# Minibinder design against a peptidase A2 domain-containing protein

The target is a peptidase A2 domain-containing protein from bacteria of the candidate phyla, and the sequence used may be just one domain of it. Its site spans strands, a loop and a helical stretch, mixing nonpolar side chains with acidic ones. All structures and binding effects here were computed, not measured, and may be mistaken.

Target sequence: MQYAKFPFTSIGKTYLGTISRPYALIEIGSKHISYWIPAEAIVDTGADYTLFPRNYADLLNVNLNIECKPDTTLGVGGSETIYLCKNLVKIKIGQWQKIVPVGFLERNDVPLLLGRLGCLEVFRLLFNNQITYFDGEK

Starting minibinder, 81 residues: MSIEELMKALIEAIKQGNLKEVHKLLNKLEEEANEEQLEELKKQLEEMLEEAEKNGADPSKIRTIKHIIRVVEIFIKRKRQ

Predicted starting complex, target first:
Amino acid sequence: MQYAKFPFTSIGKTYLGTISRPYALIEIGSKHISYWIPAEAIVDTGADYTLFPRNYADLLNVNLNIECKPDTTLGVGGSETIYLCKNLVKIKIGQWQKIVPVGFLERNDVPLLLGRLGCLEVFRLLFNNQITYFDGEK
Amino acid sequence: MSIEELMKALIEAIKQGNLKEVHKLLNKLEEEANEEQLEELKKQLEEMLEEAEKNGADPSKIRTIKHIIRVVEIFIKRKRQ
């Protein structure tokens, strides 16, 4: 079963060629809101967690201090606080819809990332000819 | 409602901070507006953002307007795909 597919988004030209990124158009919700928030996220198989900018906690009505556990993640620029949240955030990717464990970062100037845990690794995920396919097992 | 009425209602819902109503109206606009109308909406939201920045609006309000512009950009991208 194919849940969704998304063409890559062109970023621009470099000396090495045209660069395109595997963006997915998703919808994000939580147990605290009755509507879905459209979002664009990078498909990042190198990421353990699906990661949101801080302001998405407000948009999803998630109380970071009560409903999440703080932890430390090591990024390129050093350690950052991350708020790990389970059993609360919902993600739609085409027809696929699940509650997904996520992390909220302290910063707002970061992209949304789809990571492996409870998300990318449950798909038969394929990059082919600059299209990302989100397939299920049959 | 006409597309112009939906756009005006969206602007008002943003001013009121009513995110539930904002997303309800955004869903209707995605269903009913064409690409050109969505581009016009984006322009109006960018003007709203510029005015809010000039007036020193609360950073939370600035972030909300930017988020809604991003949502409209997603709708335009979906129309093209």
């Amino acid at each position: 079963m194919q849940y969704a597919k998304f063409p890559f988004t062109s970023i621009g030209k470099t000396y090495l060629g045209t660069i395109s990124r595997p963006y997915a158009l998703i919808e994000i919700g939580s147990k605290h809101i009755s509507y879905w928030i459209p979002a664009e996220a990078i498909v990042d198989t190198g990421a353990d967690y699906t990661l949101f900018p801080r302001n998405y906690a407000d948009l999803l009505n998630v109380n970071l201090n009560i409903e999440c556990k703080p932890d430390t993640t090591l990024g390129v620029g050093g350690s950052e606080t991350i708020y790990l949240c389970k059993n609360l955030v919902k993600i739609k990717i085409g027809q696929w819809q699940k509650i997904v464990p996520v992390g909220f970062l302290e910063r707002n100037d970061v992209p949304l990332l789809l990571g492996r845990l409870g998300c990318l690794e449950v798909f038969r995920l394929l990059f082919n000819n600059q299209i990302t396919y989100f397939d299920g097992e049959k | 409602m006409s597309i112009e009425e939906l756009m005006k209602a969206l602007i008002e819902a943003i001013k009121q901070g009513n995110l539930k109503e904002v997303h309800k109206l955004l869903n209707k606009l995605e269903e009913e507006a064409n690409e050109e109308q969505l581009e016009e909406l984006k322009k109006q939201l960018e003007e709203m953002l510029e005015e809010a920045e000039k007036n020193g609006a609360d950073p939370s309000k600035i972030r909300t307007i930017k988020h809604i512009i991003r949502v409209v950009e997603i709708f335009i991208k979906r129309k093209r795909q």

At the start, binder Lys20 and His23 in helix 2 lay against target Tyr35. Helix 4 ran past target Leu59, Pro38 and Ala39, and its Lys77 and Arg78 formed salt bridges with target Glu40 and Glu27, respectively.

## R63I

The R63I mutant was predicted to bind about as well as the starting design. In helix 4, binder Arg63 had only grazed target Asn55 and Asn108. Isoleucine settled against Asn55, and binder Ile74 and Lys77 picked up target Leu25. The added packing brought no clear benefit, and the replacement was not kept.

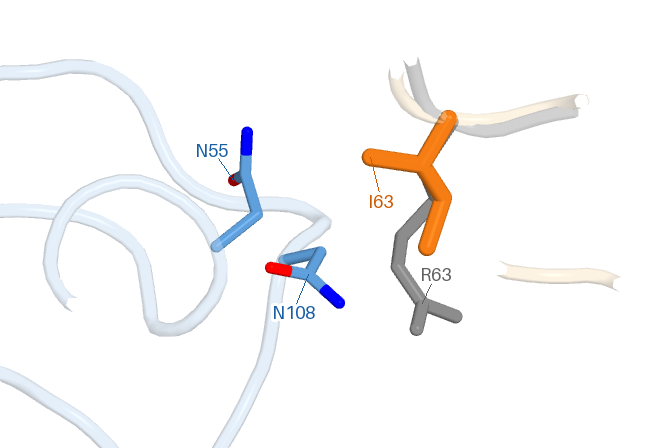
R63I near target Asn55 and Asn108, with the old side chain in gray, the new one in orange and target residues in blue. In every panel, a dashed line is a polar contact in that particular model; the text goes by what most predictions agree on, which may be fewer bonds.

## K77N

K77N fell far below the starting design in predicted binding. Binder Lys77, in helix 4, had hydrogen-bonded to target Thr9 and paired with Glu40. With asparagine, the binder could not be placed reliably, so there were no new contacts to read. A short, neutral side chain probably lacked the reach and charge this spot needed.

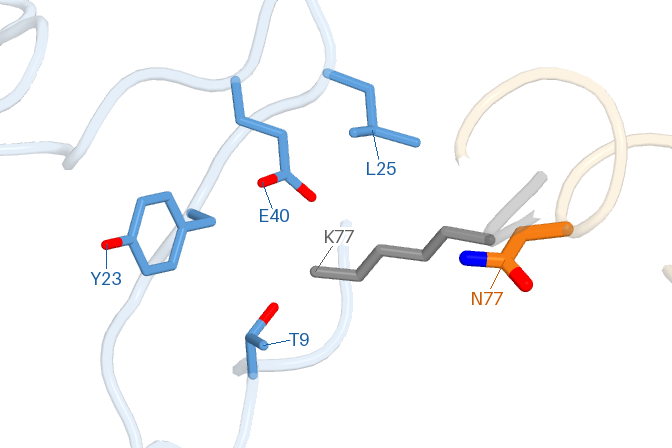
K77N with target Thr9, Tyr23, Leu25 and Glu40.

## R78Y

R78Y improved predicted binding and became the best design so far. Binder position 78, in helix 4, gave up its salt bridge with target Glu27 to lie against Leu25 and hydrogen-bond to Glu40. Tyrosine offers a nonpolar ring tipped with a hydroxyl, which plausibly suited this pairing of a leucine and an acid. The gain came even though binder Ile74 lost touch with target Pro38.

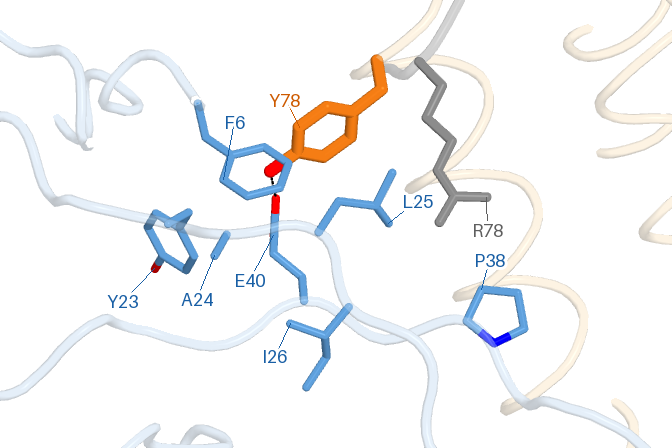
R78Y with target Phe6, Tyr23, Ala24, Leu25, Ile26, Pro38 and Glu40.

## H23I

With H23I, predicted binding deteriorated relative to the best design so far. Isoleucine in helix 2 met target Tyr35 and Ile37, just as histidine had. Binder Leu19 also reached Tyr35, and binder Arg63 engaged target Asn55 and Asp58. These contacts did not explain the decline, and His23 stayed.

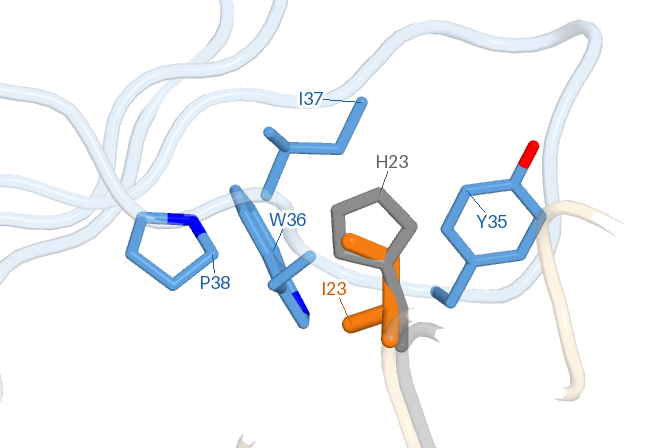
H23I with target Tyr35, Trp36, Ile37 and Pro38.

## F75Y+Y78F+Q81E

The F75Y+Y78F+Q81E mutant was expected to bind far more weakly than the best design so far. Binder position 75 stayed against target Pro38. Phe78 retained target Leu25 but had no hydroxyl for Glu40, while the terminal Glu81 let go of target Pro7. Binder Lys77 also lost its hydrogen bond to target Thr9. These losses may have outweighed new contacts, including binder Asn27's bond to the target Trp36 backbone, but no single replacement could be blamed.

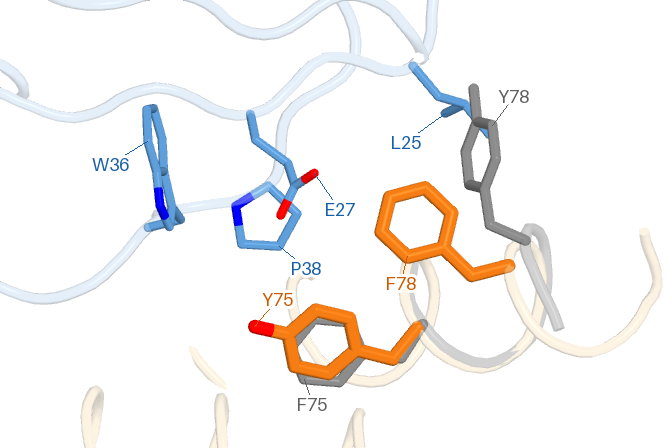
Y78F and F75Y with target Leu25, Glu27, Trp36 and Pro38, the old binder overlaid on the new pose.

## H23M+R63I+I74L

H23M+R63I+I74L far outperformed the best design so far in predicted binding and replaced it. Binder Met23 kept target Tyr35 and Ile37. Ile63 nestled against target Asn55, Asp58 and Leu59, where arginine had made no lasting contact, and Leu74 added target Leu25 to Ala39 and Glu40. Binder Leu19 reached target Tyr35, while binder His67 gained target Ile37 and a hydrogen bond to the Pro38 backbone.

A closer nonpolar fit across both helices was a likely cause. R63I alone had been neutral in the starting design, and the credit here belonged to the set.

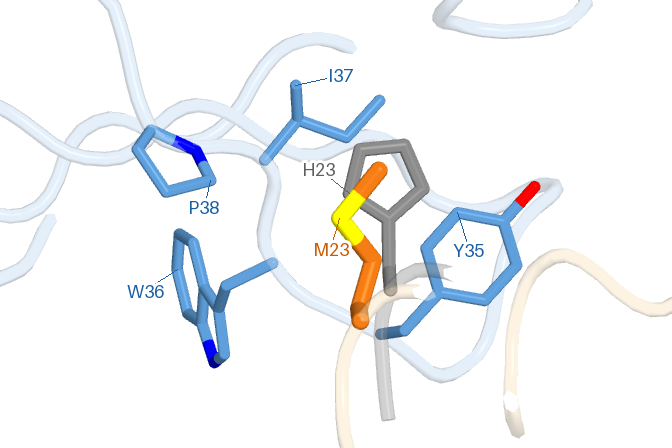
H23M with target Tyr35, Trp36, Ile37 and Pro38.

## L19M+N27H+T64K

L19M+N27H+T64K strengthened predicted binding further and became the best design so far. In helix 2, Met19 maintained contact with target Tyr35. His27 hydrogen-bonded to target Glu27 and rested against Pro38, where asparagine had held nothing steadily. In helix 4, Thr64 had only brushed target Leu59, whereas Lys64 formed a salt bridge with Asp58, to which binder Ser60 now also hydrogen-bonded. Giving the target's acids partners may have helped, though the replacements were not tested separately.

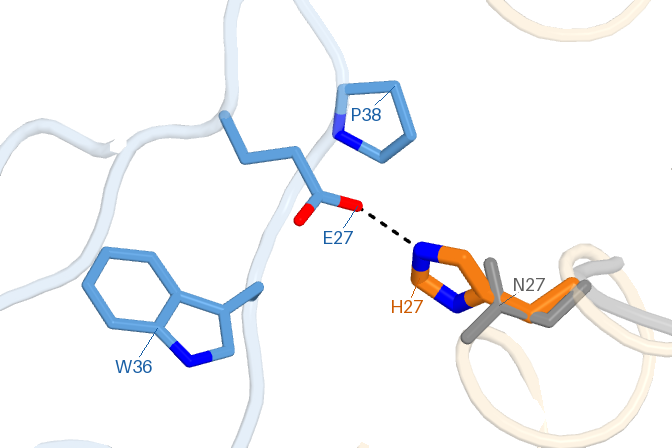
N27H with target Glu27, Trp36 and Pro38.

## H67Y

Under H67Y, predicted binding dropped below that of the best design so far. Tyrosine in helix 4 preserved histidine's contacts with target Ile37, Tyr56 and Leu59, and its bond to the Pro38 backbone. The losses lay elsewhere: binder His27 left target Pro38, and binder Ser60 and Ile63 left target Asp58. The larger ring may have nudged the binder out of its close fit.

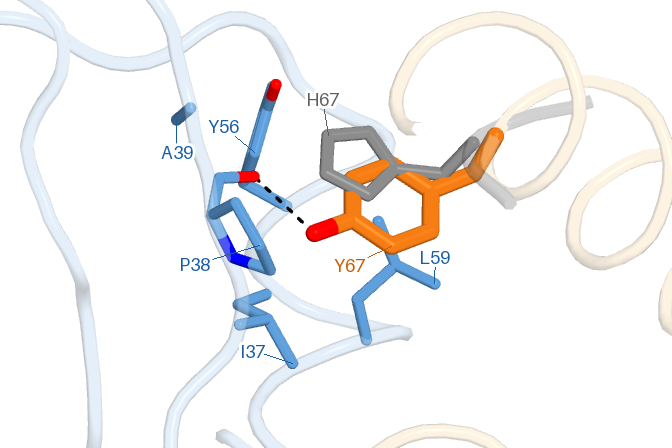
H67Y with target Ile37, Pro38, Ala39, Tyr56 and Leu59.

## K20F

The K20F mutant was predicted to bind much like the best design so far and was not adopted. Binder position 20, in helix 2, leaned on target Tyr35 with either side chain. Lysine's hydrocarbon stem apparently served about as well as an aromatic ring.

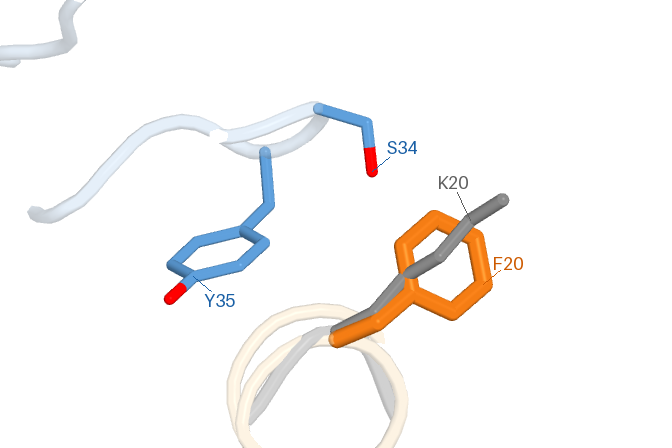
K20F with target Ser34 and Tyr35.

## H67W

H67W badly underperformed the best design so far in predicted binding. Tryptophan touched target Asn55 and Leu59 but abandoned Ile37, Tyr56 and the Pro38 backbone bond. Binder Ser60 and Ile63 lost target Asp58, and Ile63 also lost Asn55. New contacts with target Trp36 and Phe6 did not compensate. Together with the milder decline for tyrosine, this suggested limited room at binder position 67.

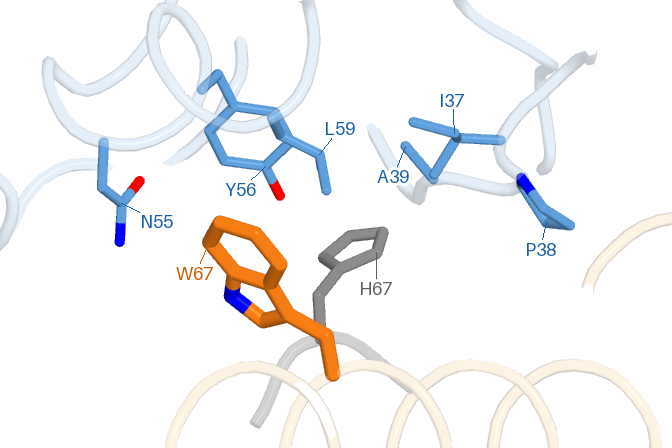
H67W with target Ile37, Pro38, Ala39, Asn55, Tyr56 and Leu59.

## K20H+Y78D+Q81W

K20H+Y78D+Q81W made predicted binding far weaker than in the best design so far. Binder His20 moved from target Tyr35 to Ile37, Pro38 and the Trp36 backbone. Asp78 traded target Leu25 and Glu40 for a salt bridge with Lys5, Trp81 found no stable partner, and binder Lys64 parted from target Asp58. The changed partners suggested a shifted pose, perhaps encouraged by placing an acid where tyrosine had bonded to one.

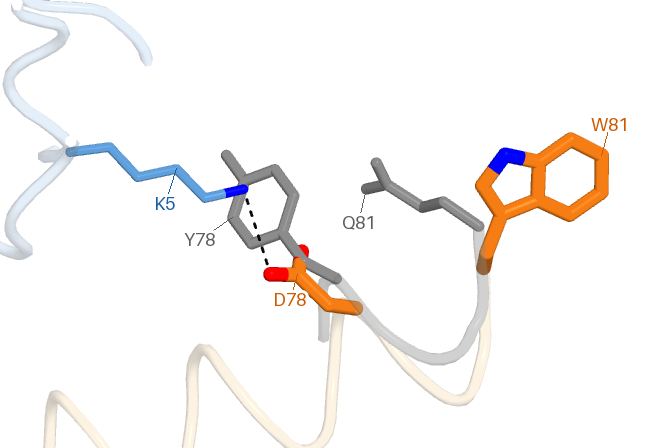
Y78D and Q81W with target Lys5, the old binder overlaid on the new pose.

## K64V+V71I+Y78F

With K64V+V71I+Y78F, predicted binding fell steeply from the best design so far. Binder Val64 could not bridge to target Asp58 and merely skimmed Leu59, while Ile71 stayed against target Pro38. Phe78 touched target Phe6 and Leu25 but lost the Glu40 hydrogen bond. Binder Ser60 and Ile63 also released Asp58, and His67 released target Ile37. Removing polar partners at both ends of the helix's contact face was a plausible cause.

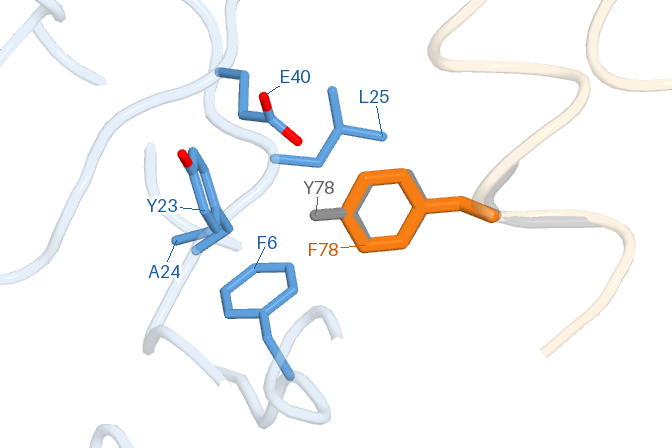
Y78F with target Phe6, Tyr23, Ala24, Leu25 and Glu40.

## I63Q+Y78L+Q81M

The I63Q+Y78L+Q81M mutant was expected to bind far less tightly than the best design so far. Binder Gln63 made only glancing contact with target Asn55, and the Lys64 bridge to target Asp58 disappeared. Met81 kept target Pro7. Leu78 kept target Leu25 but could not bond to Glu40, again hinting that nonpolar contact alone was insufficient there, though the loss at position 63 clouded the comparison.

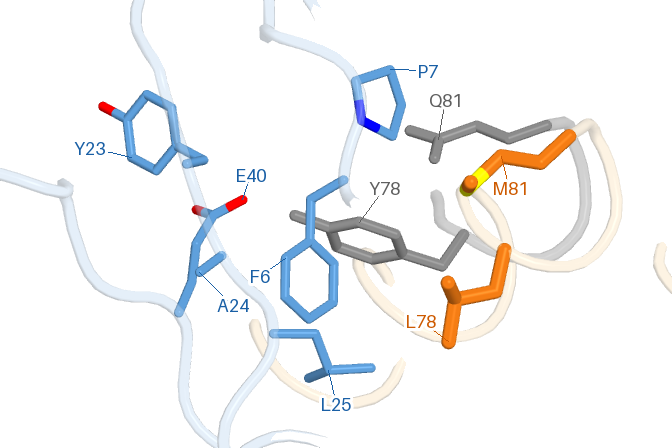
Y78L and Q81M with target Phe6, Pro7, Tyr23, Ala24, Leu25 and Glu40.

## M23E+S60F+Y78R

M23E+S60F+Y78R trailed the best design so far by a wide margin in predicted binding. Binder Glu23 kept target Tyr35 and engaged Trp36, but lost Ile37 and brought its negative charge near target Glu27. Binder His27 lost both that glutamate and target Pro38. Phe60 touched target Asp58 without serine's hydrogen bond, and the Lys64 bridge broke. Arg78 retained only target Leu25. Charge repulsion and lost polar contacts probably both contributed.

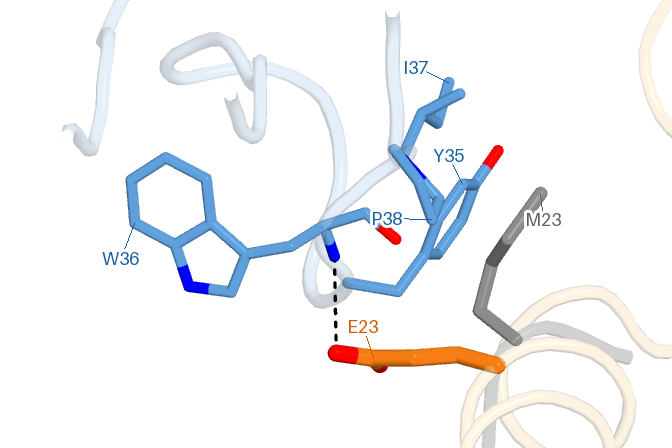
M23E with target Tyr35, Trp36, Ile37 and Pro38.

## K20E+H67M+V71Y

K20E+H67M+V71Y sharply weakened predicted binding compared with the best design so far. Binder Glu20 left target Tyr35 to hydrogen-bond with Ser34. Met67 held only target Leu59, forfeiting the Pro38 backbone bond, while the bulkier Tyr71 spread across target Ile37 and Pro38. Binder Met19, Met23 and His27 lost target Tyr35, Ile37 and Glu27, respectively. Reshaping the middle of helix 4 may have unsettled helix 2, but so might the replacement at position 20.

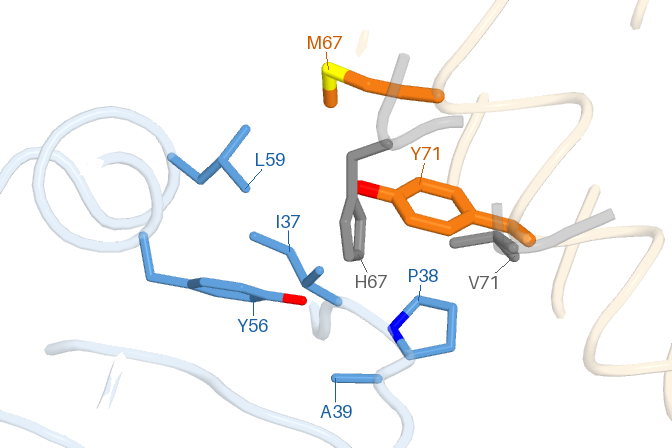
H67M and V71Y with target Ile37, Pro38, Ala39, Tyr56 and Leu59.

## M23H+S60P+Q81K

For M23H+S60P+Q81K, predicted binding declined from the best design so far. Binder His23 kept target Tyr35 and Ile37. Lys81 retained target Pro7 and added hydrogen bonds to Thr9 and the Phe8 backbone. Pro60, however, lost the bond to target Asp58, as binder Ile63 and Lys64 also came away from that acid and Ile63 left target Leu59. Proline may have disturbed this end of helix 4, offsetting any benefit at the terminus.

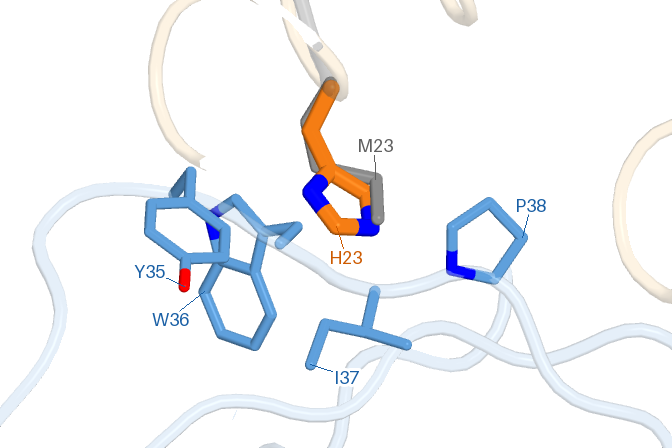
M23H with target Tyr35, Trp36, Ile37 and Pro38.

## I63T

The I63T mutant was predicted to bind about as well as the best design so far and was not kept. The smaller threonine retained target Asn55 but not Asp58 or Leu59, and binder Lys64 lost its bridge to Asp58. Those contacts therefore appeared dispensable here, a caution against blaming other declines on them alone.

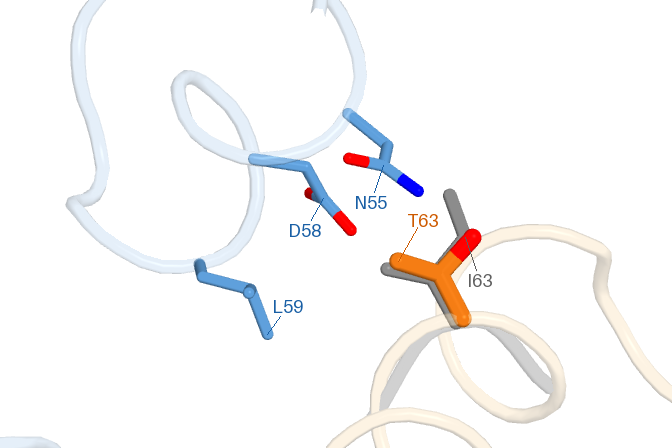
I63T with target Asn55, Asp58 and Leu59.

## H67Y+L74I+K77R

H67Y+L74I+K77R fell short of the best design so far in predicted binding. Binder Tyr67 again kept histidine's partners while Ser60 and Ile63 lost target Asp58, and this time Ile63 lost Leu59 too. Ile74 gave up target Ala39. Arg77 preserved the salt bridge to target Glu40 and touched Thr9 without hydrogen-bonding to it, and binder Phe75 gained target Leu25. H67Y had been unfavorable alone, so the other replacements could not be judged.

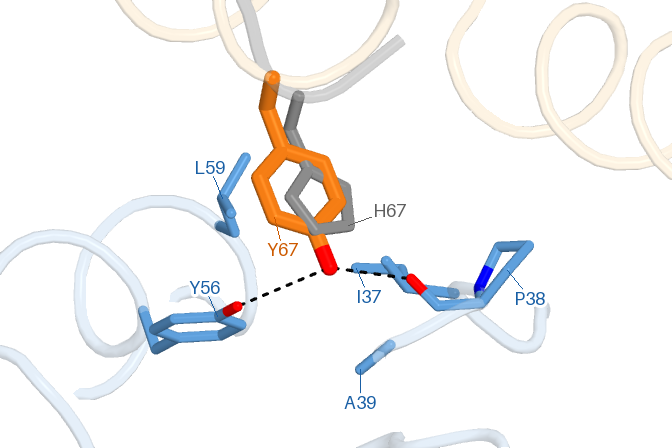
H67Y with target Ile37, Pro38, Ala39, Tyr56 and Leu59.

## The best design and what the target wants

The overall best carried L19M+H23M+N27H+R63I+T64K+I74L+R78Y. It had a confidently modelled interface and was predicted to bind far better than the start.

Final sequence: MSIEELMKALIEAIKQGNMKEVMKLLHKLEEEANEEQLEELKKQLEEMLEEAEKNGADPSKIIKIKHIIRVVELFIKYKRQ

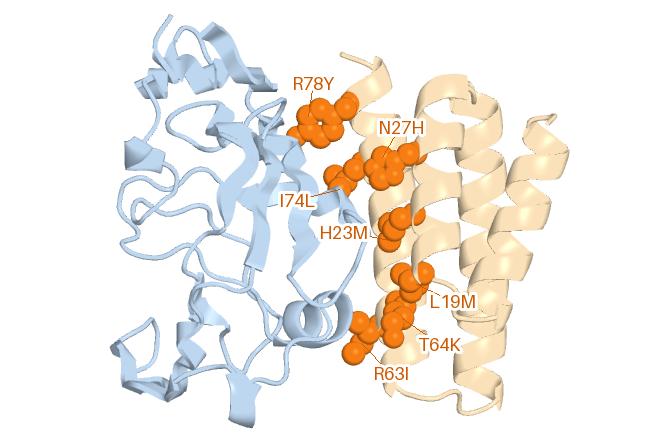
The whole final complex, with the target in pale blue, the binder in pale orange and side chains that differ from the start as orange spheres.

The clearest preferences lay in binder helix 4. The predictions favored histidine at 67, fitting among target Ile37, Tyr56 and Leu59 while bonding to the Pro38 backbone. They favored a long, positive side chain at 77, with lysine serving target Thr9 and Glu40, and tyrosine at 78, joining target Leu25 to Glu40. Every mutant that replaced Tyr78 fared far worse, though each carried other replacements too. In the best design, binder Arg70 also paired with Glu40, and nonpolar Val71, Leu74 and Phe75 covered target Leu25, Pro38 and Ala39.

Supported only in combination were binder Met19 and Met23 against target Tyr35, His27 toward target Glu27, and Ser60 and Lys64 toward target Asp58. Binder positions 20 and 63 were more forgiving, accepting phenylalanine and threonine, respectively.

The predictions argued against larger rings at binder position 67, a short neutral residue at 77 and isoleucine at 23. More tentatively, they disfavored acids at 23 or 78, proline at 60, and giving up the hydroxyl of Tyr78.